# Antibody Fv design against an HTH arsR-type domain-containing protein

The target was an HTH arsR-type domain-containing protein from Acrocarpospora.

Target sequence: MPRVNAAPKQSPLEKSQEAQYISIFRALSEPLRLEILSLFDDEGRCACTHLEERLPISKSTISYHIKILYEAGLINIRKEGRFYHYDLRTDVFDYFVPDLLERVRGERSTRV

Starting Fv, numbered sequentially along each chain: VH: EVKLQESGPSLVKPSQTLSLTCSVTGDSSSSGDLSWIRQFPGNRLEYMGFVSRSGETYYNPSLKSRISITRDTSKNQYYLDLNSVTTEDTAVYYCANLRRHYWGQGTTVTVSS VL: DIELTQSPATLSVTPGNSVSISCRASQSVTVIPSVHSLFWYQQKSHESPRLLIKYANKLESGIPSRFSGSGSGTDFTLSINSVETEDLAVYFCQQSLEHPYTFGGGTKLEIK

All structures and outcomes described here were predicted computationally, and none was measured in an experiment.

## 1. VH Ser28 and Ser31

With isoleucine in place of VH Ser28 and alanine in place of VH Ser31, predicted binding came out about equal to that of the starting design, which remained the running best. In CDR-H1, position 28 made no lasting contact before or after, while Ala31 gave up the serine's hydrogen bond to target Glu102. The Fv shifted, and VH Arg53 lost its salt bridge to target Asp42. Neither bond appeared essential.

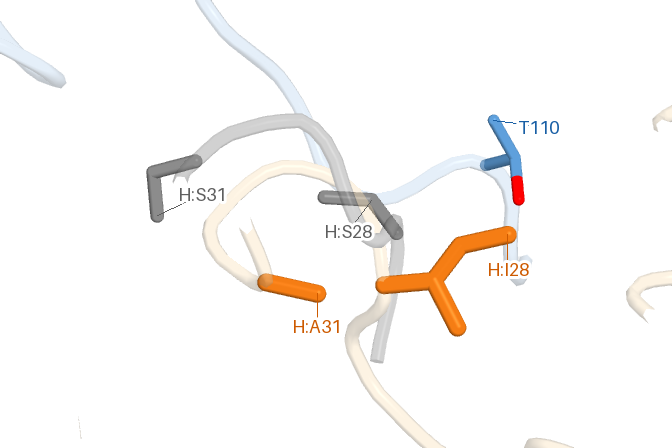
VH Ile28 and Ala31 (new side chains, orange) and the serines they replaced (old side chains, gray), with target Thr110 (blue) and the old binder overlaid on the new pose. Throughout, dashed lines are the polar contacts of just the one model drawn; the discussion ignores those that don't recur across predictions.

## 2. VH Arg99 and VL Val35

With leucine in place of VH Arg99 and arginine in place of VL Val35, the Fv was expected to bind far less tightly. Arg99, in CDR-H3, had formed salt bridges with target Asp94 and Glu102, despite lying near target Arg105. Val35, in CDR-L1, had rested against target Tyr95 and Phe96. The candidate could not be placed reliably. Removing a paired charge or pushing a new one against aromatic rings could each have been responsible.

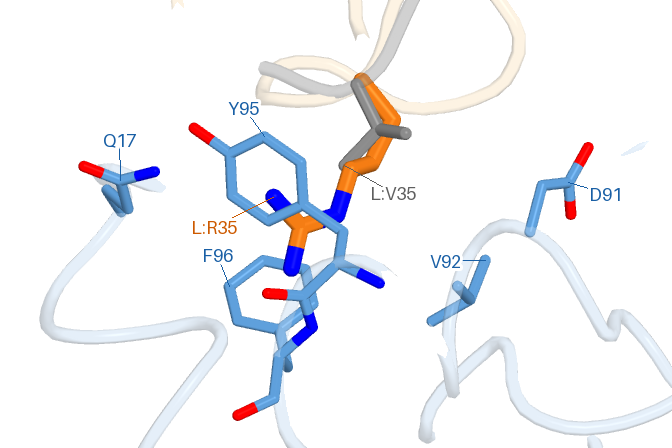
Arginine in place of VL Val35, overlaid on the earlier pose, with target Val92, Tyr95 and Phe96.

## 3. VL Pro33

The candidate with methionine in place of VL Pro33 showed a loss in predicted affinity. The CDR-L1 proline had touched target Leu13. Methionine lay against target Ser16 and Gln20 instead, and VL Ser34 gained contact with target Gln17. These added contacts did not explain the loss, though the loop may have accommodated a long side chain poorly.

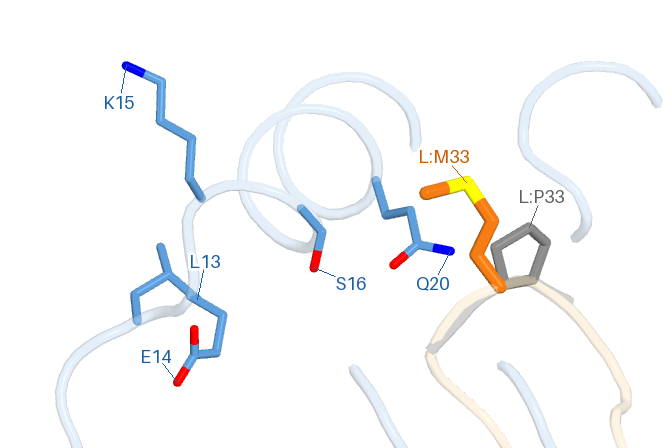
Methionine in place of VL Pro33, with target Leu13, Ser16 and Gln20.

## 4. VH Asp33 and Arg99

With serine in place of VH Asp33 and asparagine in place of VH Arg99, the candidate was a weaker predicted binder than the running best. Position 33, in CDR-H1, held no stable contact either way. The short, neutral Asn99 lost the salt bridges to target Asp94 and Glu102, the likeliest cause, although it was not tested alone. As the Fv moved, VL Tyr55 gained a hydrogen bond to target Asp94, and VH Ser54 lost its backbone hydrogen bond to target Glu43.

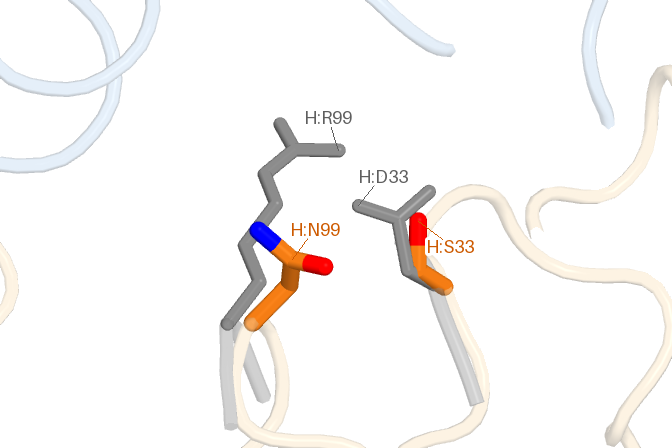
Serine and asparagine in place of VH Asp33 and Arg99, with the old binder overlaid on the new pose.

## 5. VH Ser28 and Ser52

With threonine in place of VH Ser28 and aspartate in place of VH Ser52, computed binding came out weaker than for the running best. Position 28 again had no lasting partner. Ser52, in CDR-H2, had hydrogen-bonded to target Glu43, whereas aspartate pressed a like charge against it. In the shifted pose, VH Asp33 also neared that glutamate and VH Ser54 lost its hydrogen bonds to it. Repulsion plausibly outweighed the new hydrogen bonds linking VH Arg53 to target Glu43 and VL Ser34 to target Gln20.

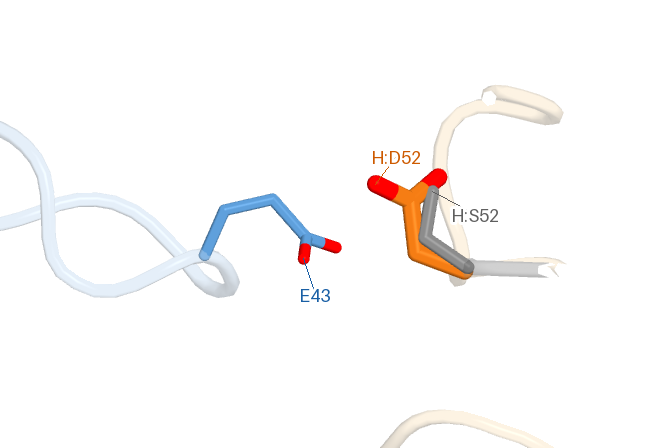
Aspartate in place of VH Ser52 beside target Glu43, with the old binder overlaid on the new pose.

## 6. VH Ser31

With glycine in place of VH Ser31, the Fv was expected to bind about as tightly, and the starting design stayed the running best. The hydrogen bond to target Glu102 disappeared, again at little apparent cost. VH Ser52 also stopped packing against target Glu43, while VH Asp33 came close to that acid.

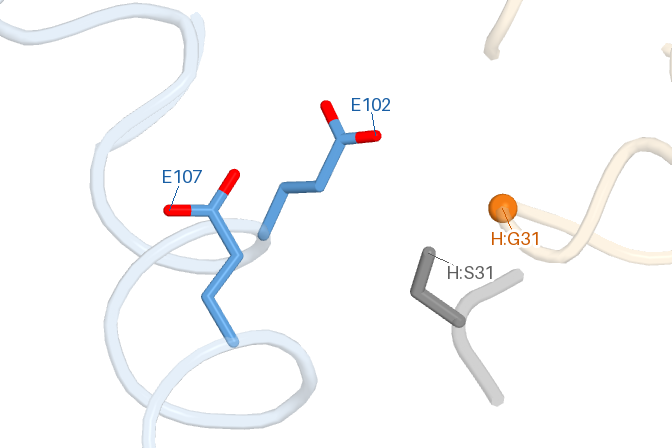
Glycine in place of VH Ser31, with target Glu102 and Glu107.

## 7. VH Arg100 and VL Lys58

Lysine in place of VH Arg100 and arginine in place of VL Lys58 brought a gain in predicted affinity, and this candidate became the running best. In CDR-H3, Lys100 kept the salt bridge to target Glu102 and added one to target Asp99. In CDR-L2, Arg58 lay against target Tyr95 and hydrogen-bonded to its backbone, as the lysine had.

The pose changed, costing VH Ser54 its backbone bond to target Glu43, VL Tyr55 its contact with target Asp94, and VL Asn57 its hydrogen bond to target Tyr95. The extra charge pairing may have helped, but neither replacement could be credited alone.

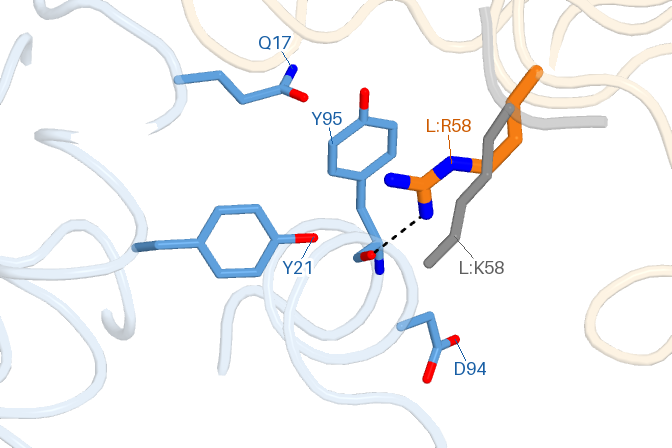
Arginine in place of VL Lys58, with target Tyr21, Asp94 and Tyr95.

## 8. VH Glu56 and VL His99

Aspartate in place of VH Glu56 and phenylalanine in place of VL His99 made a far weaker predicted binder than the running best. Glu56, in CDR-H2, had lain against target Glu43 and formed a salt bridge with target Arg45. His99, in CDR-L3, had no consistent contact. No dependable pose emerged. Aspartate may have been too short for the bridge, or phenylalanine may have disturbed the neighbouring loops.

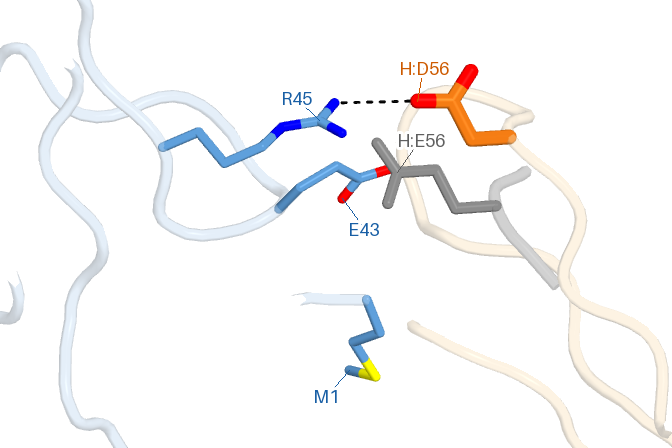
Aspartate in place of VH Glu56, with target Glu43 and Arg45.

## 9. VH Ser52 and VL Val31

With asparagine in place of VH Ser52 and isoleucine in place of VL Val31, modelled binding came out stronger than for the running best, and both were carried forward. Asn52 kept the hydrogen bond to target Glu43 and also packed against it. Ile31, in CDR-L1, preserved the valine's backbone hydrogen bond to target Arg89 and its contact with target Asp91.

The Fv resettled around target Glu43: VH Ser54 regained its backbone bond and packed there, VH Glu56 no longer packed there, and VH Asp33 drew near. A neutral hydrogen-bond donor probably suited this acid better than aspartate had, although the isoleucine may also have contributed.

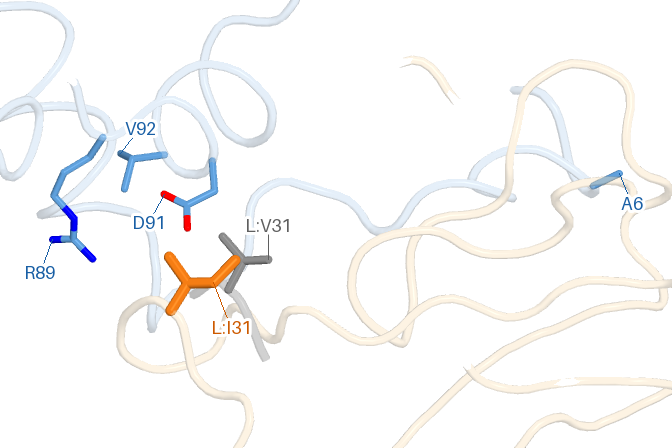
Isoleucine in place of VL Val31, with target Arg89, Asp91 and Val92.

## 10. VL Pro33

With glycine in place of VL Pro33, the Fv was expected to bind more tightly, and it became the running best. By then the proline had no persistent target contact, and glycine made none, so contacts did not explain the gain. Glycine may have let CDR-L1 adopt a shape that neither proline nor methionine favored.

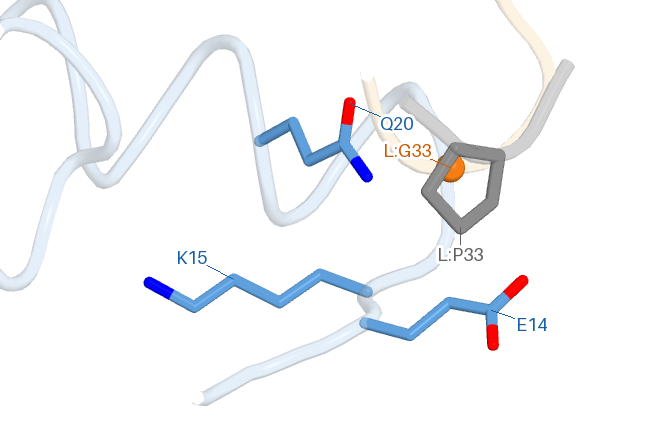
Glycine in place of VL Pro33, with target Glu14, Lys15 and Gln20.

## 11. VL Ser34 and Tyr55

The candidate with arginines in place of VL Ser34 and Tyr55 showed a large loss in predicted affinity. Ser34, in CDR-L1, had hydrogen-bonded to target Gln17, and Tyr55, in CDR-L2, had leaned on target Tyr95. The new complex was too uncertain to interpret, but long, charged side chains may have fitted poorly where a small hydroxyl and a ring had been.

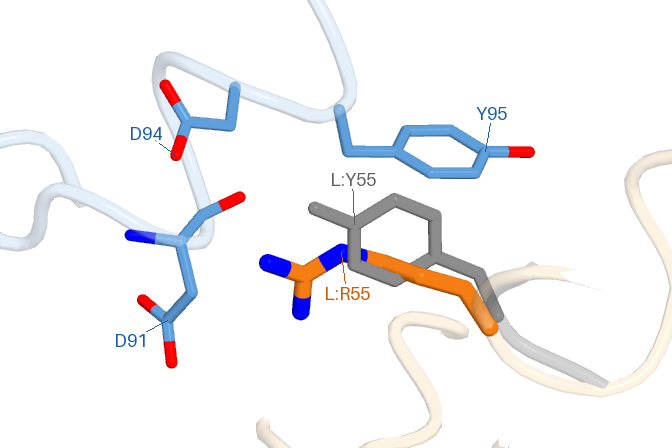
Arginine in place of VL Tyr55, overlaid on the earlier pose, with target Asp91, Asp94 and Tyr95.

## 12. VL Ile32 and Tyr55

With alanine in place of VL Ile32 and aspartate in place of VL Tyr55, the candidate was modelled as a far weaker binder than the running best. It had no reliable pose. Alanine would have reduced the CDR-L1 surface that met target Gln20. Aspartate removed the ring beside target Tyr95 and may have been repelled by target Asp91 and Asp94.

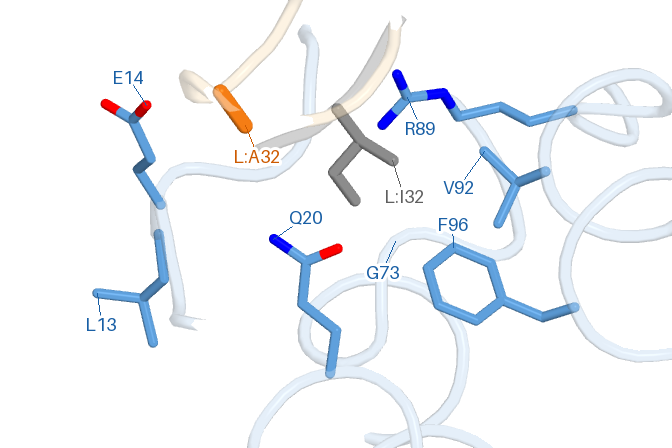
Alanine in place of VL Ile32, overlaid on the earlier pose, with target Gln20, Val92 and Phe96.

## 13. VH Ser31

With histidine in place of VH Ser31, predicted binding came out about equal to the running best, and serine was kept. Like alanine and glycine, histidine lost the hydrogen bond to target Glu102 and found no other stable partner, further suggesting that this bond mattered little.

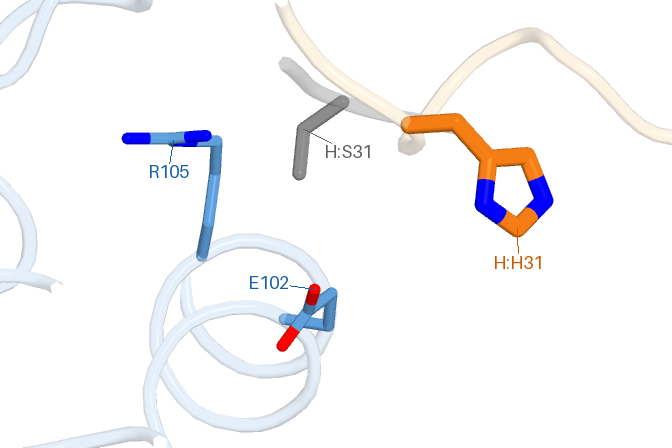
Histidine in place of VH Ser31, with target Glu102 and Arg105.

## 14. VL Val35

With leucine in place of VL Val35, the Fv was expected to bind less tightly. Valine had fitted against target Tyr95 and Phe96. In a shifted pose, leucine kept the former but exchanged the latter for target Val92. Both side chains are hydrophobic, so size and branching probably made the difference.

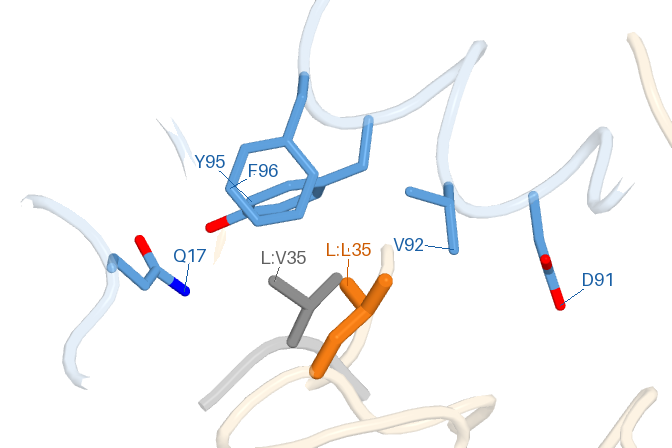
Leucine in place of VL Val35, with target Val92, Tyr95 and Phe96.

## 15. VL Tyr55

Isoleucine in place of VL Tyr55 caused a large loss in computed affinity. The tyrosine had packed against target Tyr95, and without it the Fv could not be positioned with confidence. This replacement isolated the position and, alongside the arginine and aspartate candidates, suggested a need for tyrosine's broad ring that hydrophobicity alone did not meet.

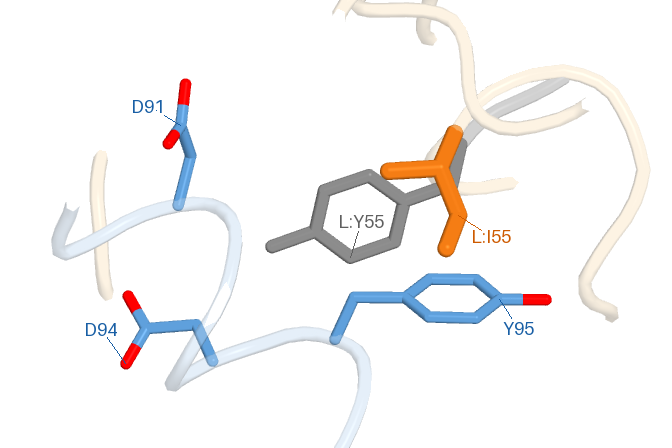
Isoleucine in place of VL Tyr55, overlaid on the earlier pose, with target Asp91, Asp94 and Tyr95.

## The overall best

Candidate 10 was the overall best, with a confidently modelled interface and far better predicted binding than the start. It carried VH Asn52 and Lys100, and VL Ile31, Gly33 and Arg58.

Final Fv: VH: EVKLQESGPSLVKPSQTLSLTCSVTGDSSSSGDLSWIRQFPGNRLEYMGFVNRSGETYYNPSLKSRISITRDTSKNQYYLDLNSVTTEDTAVYYCANLRKHYWGQGTTVTVSS VL: DIELTQSPATLSVTPGNSVSISCRASQSVTIIGSVHSLFWYQQKSHESPRLLIKYANRLESGIPSRFSGSGSGTDFTLSINSVETEDLAVYFCQQSLEHPYTFGGGTKLEIK

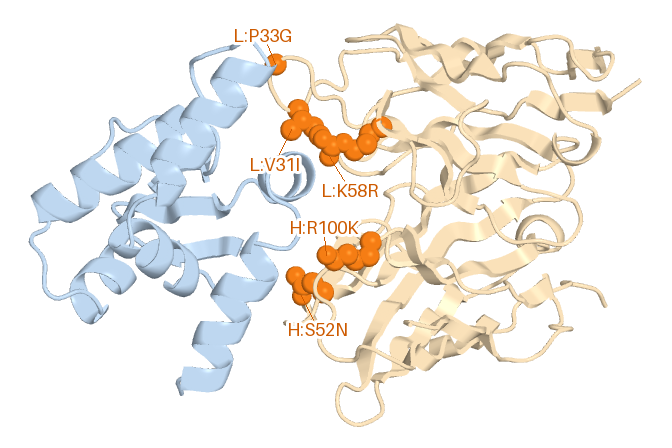
The final complex, with the target pale blue, the Fv pale orange and the side chains that differ from the start as orange spheres.

## What the target wants from a binder

At the target's helical Tyr95 and Phe96, the predictions favored tyrosine at VL 55 and a compact valine at VL 35, with arginine at VL 58 alongside. For target Asp94 and Glu102, they favored positive charge in CDR-H3: arginine at VH 99 and lysine at VH 100. Around target Glu43, they favored neutral hydrogen-bond donors at VH 52 and 54, with glutamate at VH 56 reaching target Arg45. Support for these VH choices and for VL 58 came only from contacts and paired replacements. Glycine was preferred at VL 33, while VH 31 was tolerant.

The predictions argued against replacing VL Tyr55, enlarging VL Val35 or putting a long side chain at VL 33. Less directly, they disfavored removing the charge at VH 99, shortening VH Glu56 or setting an acid at VH 52 against target Glu43.